# Design review of a minibinder against a SPOR domain-containing protein

The target was a SPOR domain-containing protein from Gammaproteobacteria.

Target sequence: MNRANETEVRWLSFRLRNGQSIGPEKLRAAWEQAAETRRCAVRREVLPGGLAVYSLYGPGFLISPQKAEESIRAFLIKEGYLFTMTHVVGKERSPT

Starting binder sequence: HSEAERIARARIAAFLQPAYKALIKVAEESPDPELREAAARLQRRIWQLQKNNRLSPGDLAEIDRITTLIRRGASSEELLRLIRAFIERNQ

Here is the predicted structure of the unmutated complex.
């Protein structure tokens, strides 16, 4: 069955302090464990002014959005990152 | 953030757990694709409202009402109407 929207919901975004970065495979793995699903994607976007924003994508619903956020915060803290998290949830990507 | 605010947020999160579980079941199992999508959208909207501390007591009561109706096997038409109204009211 085609599930075109399985990773099209942006659940969380965060910025890191300038000079820090996370590899995409490491971040995706942490997000998959946090969201309790393999249907995950991550994206790094550079905003005007050079700020990098990481976005965590998943399916249309999660088993526990609260637990997923707590797990990602714990991961970032354990790995020594300084971050600011935003809760941009429910945005659906247009199919193309 | 104050201790009282942290406790109040935790109580709201616990109150919402049955709703989240009911909505997940609908999103996974309902034979009606419109209801599956509506349930998923409602979960995301409630989560956004929860994180922004924008759930009123009336919102919580309506969420509990929707949860109860899901458990009692209410029709897709009734659930769609209530879910869509909640989402529209809380944009």
């Amino acid at each position: 069955m085609n599930r075109a929207n399985e990773t099209e919901v942006r659940w969380l975004s965060f910025r890191l302090r300038n000079g820090q970065s996370i590899g995409p495979e490491k971040l995706r793995a942490a997000w998959e464990q946090a969201a309790e699903t393999r249907r995950c994607a991550v994206r790094r976007e550079v905003l005007p002014g050079g700020l990098a924003v990481y976005s965590l994508y998943g399916p249309g619903f999660l088993i526990s959005p609260q637990k997923a956020e707590e797990s990602i915060r714990a991961f970032l803290i354990k790995e020594g990152y300084l971050f600011t998290m935003t809760h941009v949830v429910g945005k659906e990507r247009s199919p193309t | 953030h104050s201790e009282a605010e942290r406790i109040a947020r935790a109580r709201i999160a616990a109150f919402l757990q049955p709703a989240y579980k009911a909505l997940i079941k609908v999103a996974e199992e309902s034979p009606d694709p419109e209801l599956r999508e509506a349930a998923a959208r409602l979960q995301r909207r409630i989560w956004q409202l929860q994180k922004n501390n924008r759930l009123s007591p009336g919102d919580l009561a309506e969420i509990d009402r929707i949860t109860t109706l899901i458990r009692r096997g209410a029709s897709s038409e009734e659930l769609l109407r209530l879910i869509r109204a909640f989402i529209e009211r809380n944009q």

All structures and outcomes here were computed, so each verdict reflects a prediction rather than a measured affinity.

## 1. Phenylalanine in place of Gln43

Gln43, on the binder's second helix, lay against target Phe61 and hydrogen-bonded to the backbone of target Leu62. Predicted binding placed the phenylalanine mutant far above the starting design, and it became the reference, the design on which further mutations were made and judged.

The ring met target Trp11, Phe61 and Pro65, probably burying more nonpolar surface. Binder Arg41 also gained a salt bridge to target Glu92, while binder Ile24 and Ala40 lost contact with target Ile63 and Phe61, respectively.

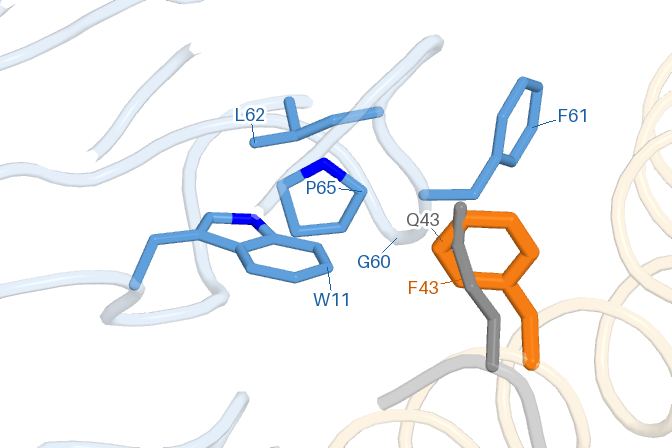
Phenylalanine (orange) in place of Gln43 (gray), with target Trp11, Phe61, Leu62 and Pro65 (blue). The close-ups each come from a single predicted structure, whose polar contacts are dashed; some don't hold up in repeat predictions, and the text doesn't count them.

## 2. Asparagine in place of Arg41

Arg41, on the second helix, formed that salt bridge with target Glu92. The mutation was predicted to compromise affinity and was dropped.

Short, neutral asparagine made no stable target contact, and binder Arg44 lost its own bridge to Glu92. The missing charge pairs probably explained the decline.

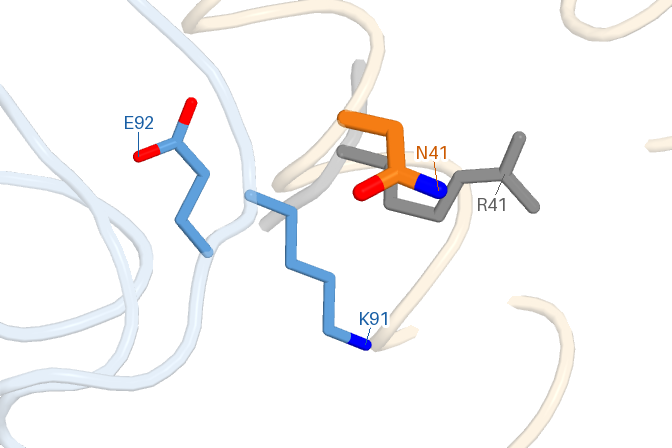
Asparagine in place of Arg41, with target Lys91 and Glu92.

## 3. Glutamate in place of Gln17

Gln17, on the binder's first helix, had no lasting contact with the target. The glutamate mutant's computed binding was judged worse than that of the reference, which stayed in place.

Glutamate found no partner either. The bridge from binder Arg41 to target Glu92 disappeared, but no local contact explained the result.

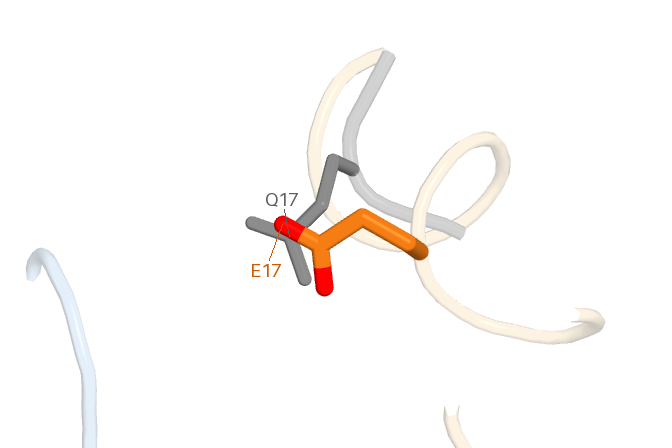
Glutamate in place of Gln17, with no target residue near enough to draw.

## 4. Glutamate in place of Gln17, alanine in place of Ile24

On the first helix, Gln17 was unengaged and Ile24 rested against target Phe61. With both mutations, the binder's modelled hold tightened, and this mutant became the reference.

The binder shifted, keeping Ala24 against Phe61. Glu17 now hydrogen-bonded to target Ser64 and Gln66, the backbone of binder Ala13 bonded to Gln66, and binder Tyr20 met target Pro65 and Gln66. The Arg41 salt bridge was lost. Since glutamate alone had been unfavorable, the smaller residue at 24 probably let the helix settle where Glu17 could be useful. Alanine was not tested alone.

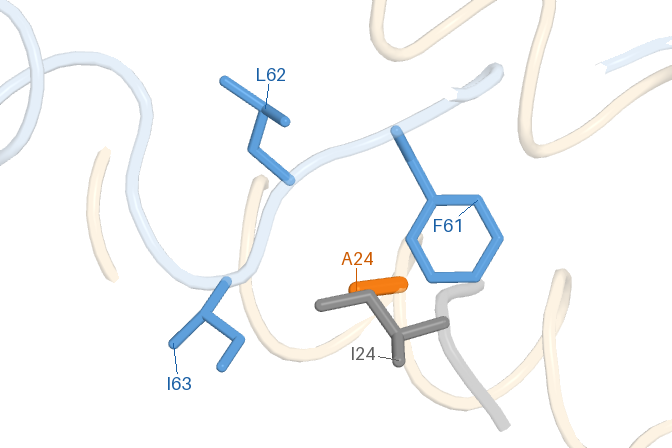
Alanine in place of Ile24, with target Phe61, Leu62 and Ile63.

## 5. Tryptophan in place of Arg44

Arg44, on the second helix, stretched across target Val9, Trp11, Gly60 and Glu92 and hydrogen-bonded to the Gly60 backbone. Tryptophan was predicted to be highly detrimental to binding relative to the reference and was discarded.

It still touched Val9 and Trp11, but bonded to the backbone of target Arg10 instead, and binder Glu28 left target Phe61. The rigid ring apparently could not reproduce arginine's reach to the Gly60 loop.

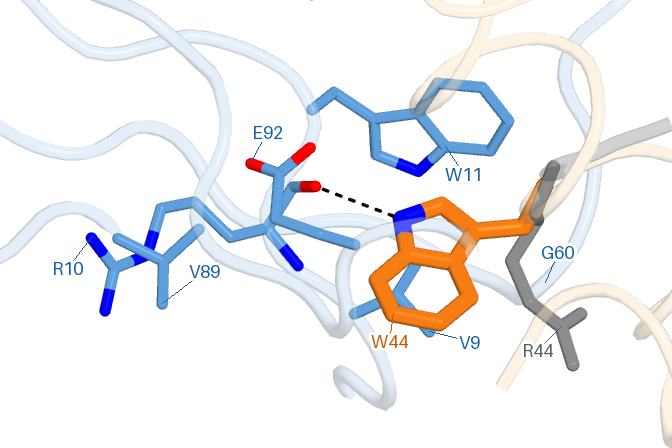
Tryptophan in place of Arg44, with target Val9, Arg10, Trp11 and Gly60.

## 6. Lysine in place of Arg44

This mutation kept the positive charge but removed the guanidinium group of the arginine that spanned target Val9, Trp11, Gly60 and Glu92. Predicted affinity was classed as compromised, so arginine stayed.

Lysine touched only Val9 and made no bond to Gly60. Charge alone seemed insufficient without arginine's flat, hydrogen-bonding tip.

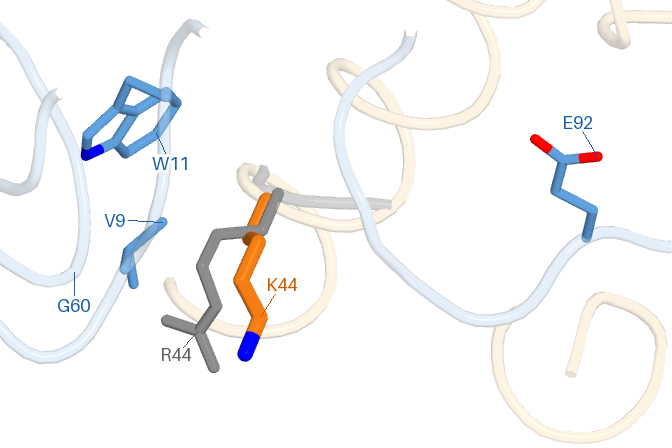
Lysine in place of Arg44, with target Val9, Trp11, Gly60 and Glu92.

## 7. Arginine in place of Trp47, phenylalanine in place of Lys51

On the second helix, Trp47 nestled against target Trp11, Pro65 and Gln66 and hydrogen-bonded to the Trp11 backbone. Lys51 formed a salt bridge with target Glu69 but sat near the like charge of target Arg73. The prediction put this mutant far below the reference, and it was set aside.

No reliable binding arrangement emerged. Losing the large indole ring was a plausible cause, though the two mutations were not separated.

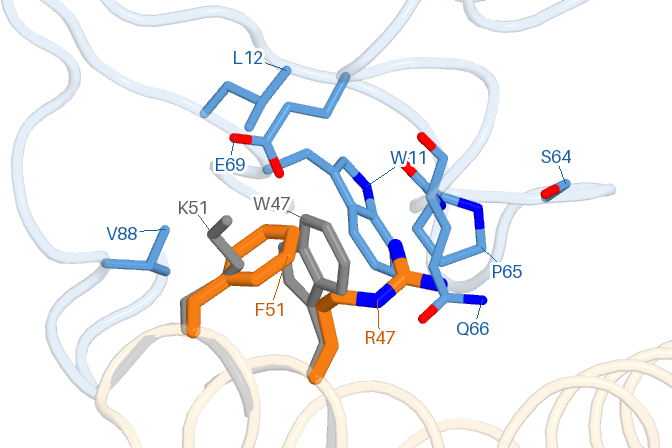
Arginine in place of Trp47 and phenylalanine in place of Lys51, overlaid on the reference pose with target Trp11, Pro65, Gln66 and Glu69.

## 8. Glutamine in place of Glu17, tyrosine in place of Ala24

Glu17 hydrogen-bonded to target Ser64 and Gln66, while Ala24 touched target Phe61. Together the mutations sharply reduced predicted affinity, and neither was kept.

Tyrosine reached target Phe61, Leu62 and Ile63, but Gln17 only grazed Gln66, and binder Ala13 and Tyr20 lost the contacts gained in mutant 4. Bulk at 24 may have propped the helix away, although the change at 17 could also have contributed.

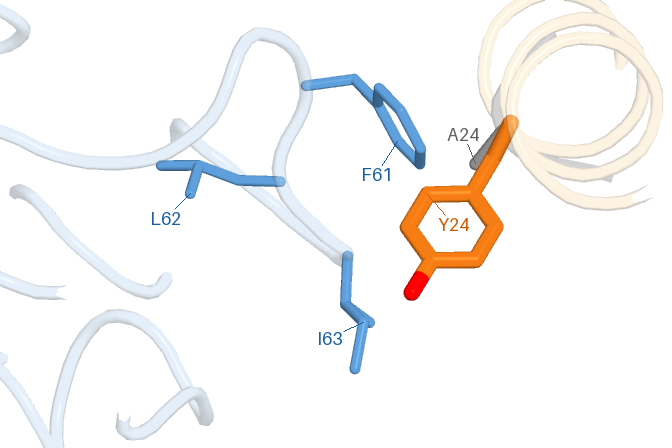
Tyrosine in place of Ala24, with target Phe61, Leu62 and Ile63.

## 9. Valine in place of Trp47, threonine in place of Gln50

Trp47 lay among target Trp11, Pro65 and Gln66, and Gln50, a helical turn further on, hydrogen-bonded to Gln66. Against the reference, the mutant's computed binding was judged far worse, and it was rejected.

The binder could not be placed with confidence. Both replacements were shorter and beta-branched, so lost reach or a less stable helix could have been responsible.

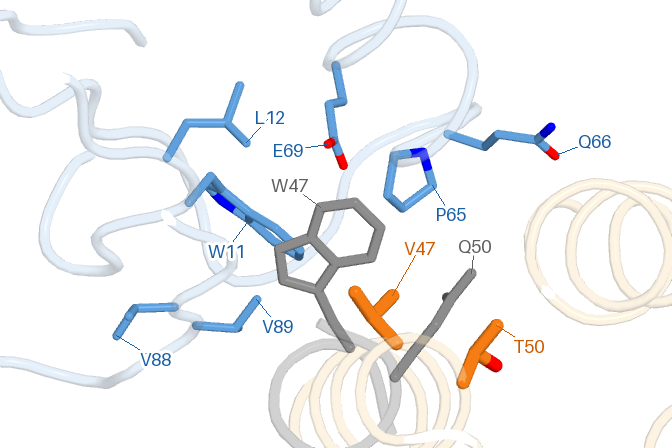
Valine in place of Trp47 and threonine in place of Gln50, with target Trp11, Pro65, Gln66 and Glu69.

## 10. Lysine in place of Arg44, arginine in place of Gln50

Arg44 hydrogen-bonded to the backbone of target Gly60, and Gln50 to target Gln66. With these mutations the predicted hold loosened greatly, and the reference stood.

The modelled complex was too uncertain to assign contacts. Lysine alone had cost less, suggesting that Arg50 added to the damage, perhaps by disrupting the bond to Gln66.

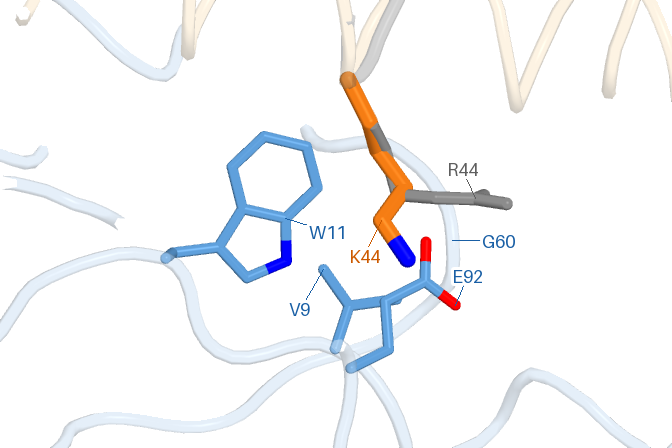
Lysine in place of Arg44, overlaid on the reference pose with target Val9, Trp11, Gly60 and Glu92.

## 11. Glutamine in place of Asn52

Asn52, on the second helix, leaned on target His87 and hydrogen-bonded both to it and to the backbone of target Val88. Glutamine was predicted to benefit binding, and this mutant became the reference.

The longer side chain lost those bonds and only brushed target His87 and Val89. The contacts did not explain the gain.

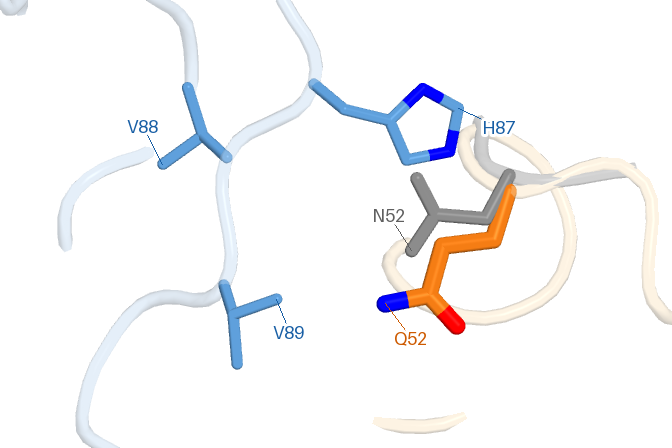
Glutamine in place of Asn52, with target His87, Val88 and Val89.

## 12. Lysine in place of Trp47

Trp47 now touched target Glu69 as well as Trp11, Pro65 and Gln66, and still bonded to the Trp11 backbone. Expected affinity with lysine was classed as severely compromised, so tryptophan remained.

No dependable pose was found. This single mutation isolated position 47 and suggested that a flexible cation, even near Glu69, could not replace the indole's broad surface and hydrogen bond.

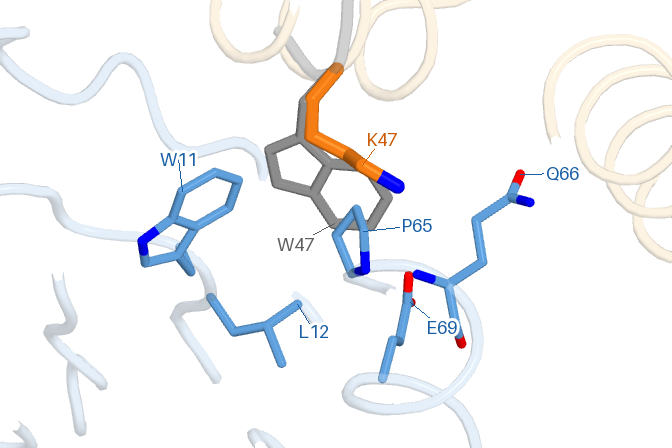
Lysine in place of Trp47, overlaid on the reference pose with target Trp11, Pro65, Gln66 and Glu69.

## 13. Proline in place of Arg44, serine in place of Gln48

Arg44 contacted target Val9, Trp11 and Gly60, while Gln48, a turn away, just reached target Gly90. Predicted binding ranked the mutant below the reference, and it was not carried forward.

Proline retained Val9 and Trp11 but lost Gly60, and serine remained marginal at Gly90. Proline's inability to donate a hydrogen bond, or its tendency to distort helices, may have mattered, though serine's share was unknown.

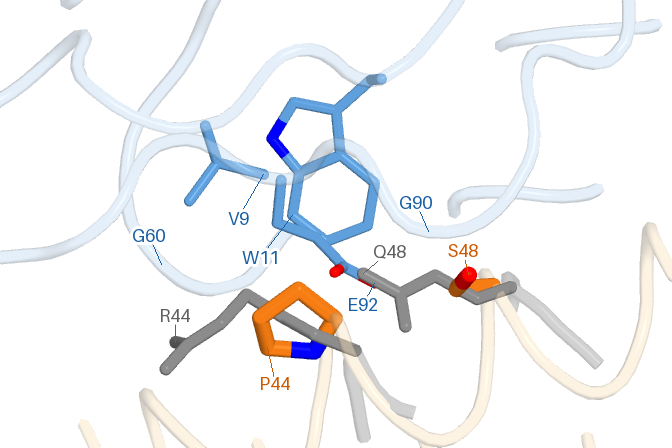
Proline in place of Arg44 and serine in place of Gln48, with target Val9, Trp11, Gly60 and Gly90.

## 14. Lysine in place of Glu17, glutamine in place of Glu28

On the first helix, Glu17 bonded to target Ser64 and Gln66, and Glu28 rested on target Phe61. The mutations were predicted to weaken affinity drastically and were dropped.

The binder's position became uncertain. Lysine could not have accepted hydrogen bonds as Glu17 did and may have been repelled by target Lys67, but an effect of Gln28 could not be excluded.

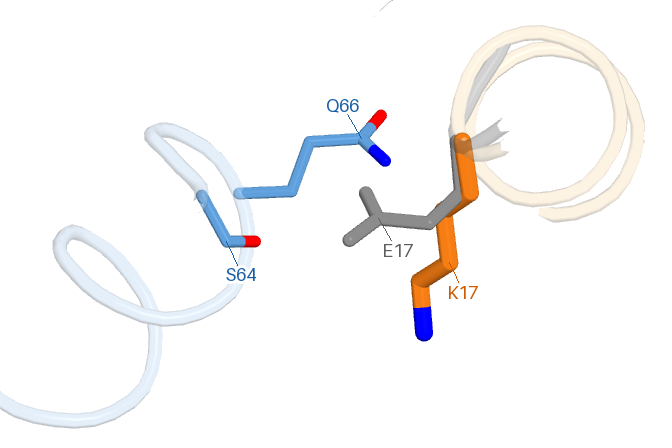
Lysine in place of Glu17, overlaid on the reference pose with target Ser64 and Gln66.

## 15. Glutamine in place of both Phe43 and Lys51

Phe43 sat against target Trp11, Phe61, Leu62 and Pro65. Lys51 paired with target Glu69, lay near target Arg73 and contacted target His87. The mutant's computed binding was judged better, making it the reference.

The restored Gln43 touched Phe61 and Pro65 and regained its bond to the Leu62 backbone. Gln51 kept a backbone hydrogen bond to His87 while shedding both the salt bridge and the like-charge pairing. Binder Glu17, Ala24 and Ala40 gained contacts with target Lys67, Ile63 and Phe61, respectively. Relief of repulsion may have helped, or glutamine may have suited position 43 after the earlier pose shift, but neither mutation could be credited alone.

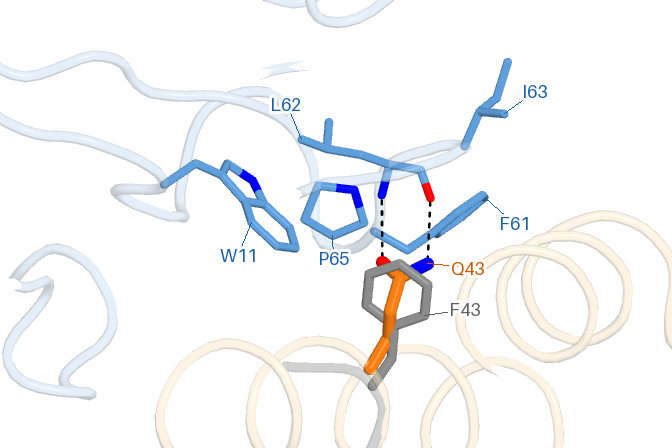
Glutamine in place of Phe43, with target Trp11, Phe61, Leu62 and Pro65.

## 16. Phenylalanine in place of Tyr20, lysine in place of Gln52

Tyr20, on the first helix, covered target Pro65 and Gln66, while Gln52 skimmed target His87 and Val89. With both mutations the modelled hold was about unchanged, and the reference was retained.

Phenylalanine kept tyrosine's contacts, suggesting that the hydroxyl was dispensable, and lysine only grazed Val89. Binder Gln48 gained contact with Val89, while binder Glu17 lost target Lys67.

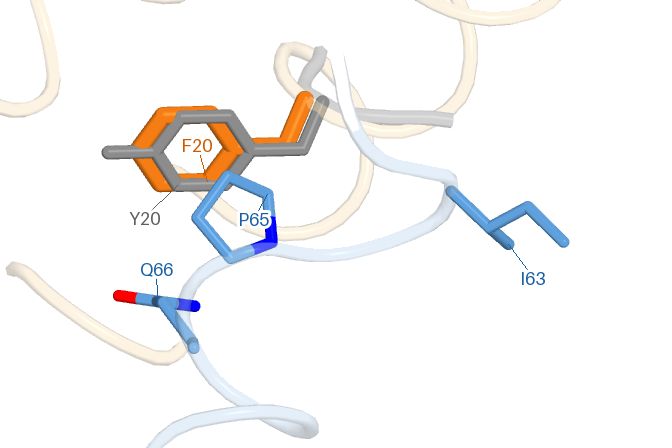
Phenylalanine in place of Tyr20, with target Ile63, Pro65 and Gln66.

## 17. Tyrosine in place of Gln43, leucine in place of Trp47

Gln43 and Trp47 both touched target Pro65 and bonded to the backbones of target Leu62 and Trp11, respectively. The pair of mutations was predicted to be strongly detrimental to binding and was not adopted.

No trustworthy complex resulted. Because position 43 had accepted an aromatic ring earlier, losing Trp47 seemed the likelier cause, though this was not isolated.

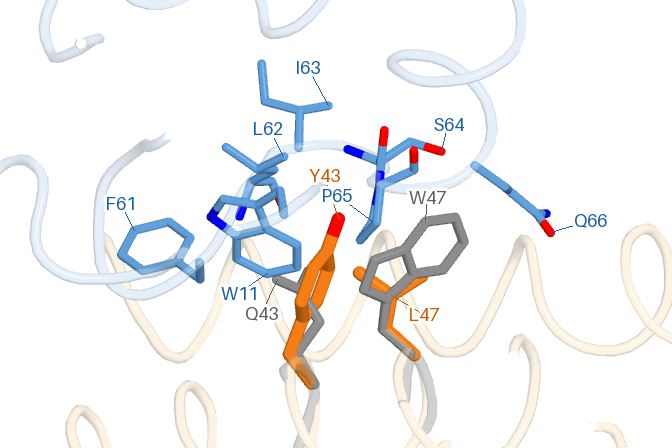
Tyrosine in place of Gln43 and leucine in place of Trp47, overlaid on the reference pose with target Trp11, Phe61, Leu62 and Pro65.

## The best design and what the predictions favored

Mutant 15 ranked best, with a confidently modelled interface and predicted binding far better than at the start. It differed from the starting binder by Glu17, Ala24, Gln51 and Gln52.

Final binder sequence: HSEAERIARARIAAFLEPAYKALAKVAEESPDPELREAAARLQRRIWQLQQQNRLSPGDLAEIDRITTLIRRGASSEELLRLIRAFIERNQ

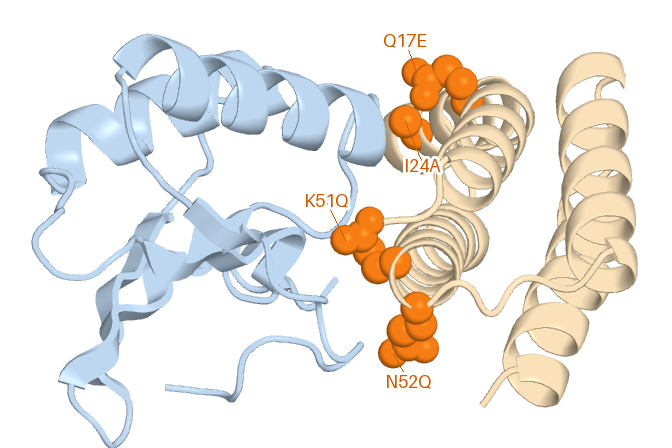
The whole final complex, with the target pale blue, the binder pale orange and the side chains that differ from the start as orange spheres.

The predictions favored two anchors on the binder's second helix. Position 47 called for tryptophan against target Trp11, Pro65 and Gln66, and every mutant lacking it fared far worse. Position 44 called for arginine, lying across target Val9 and Trp11 and bonding to the Gly60 backbone. Mutants with lysine, tryptophan or proline there all lost ground. Glutamines at 43, 50 and 51 added hydrogen bonds around these anchors, although phenylalanine at 43 had been strongly favored in the starting background.

On the first helix, the predictions favored a small residue at 24 beside target Phe61, together with glutamate at 17 for target Ser64 and Gln66, and either tyrosine or phenylalanine at 20 over target Pro65. They argued against glutamate at 17 while Ile24 remained, and against the combinations that put bulk at 24 or a positive charge at 17 or 50.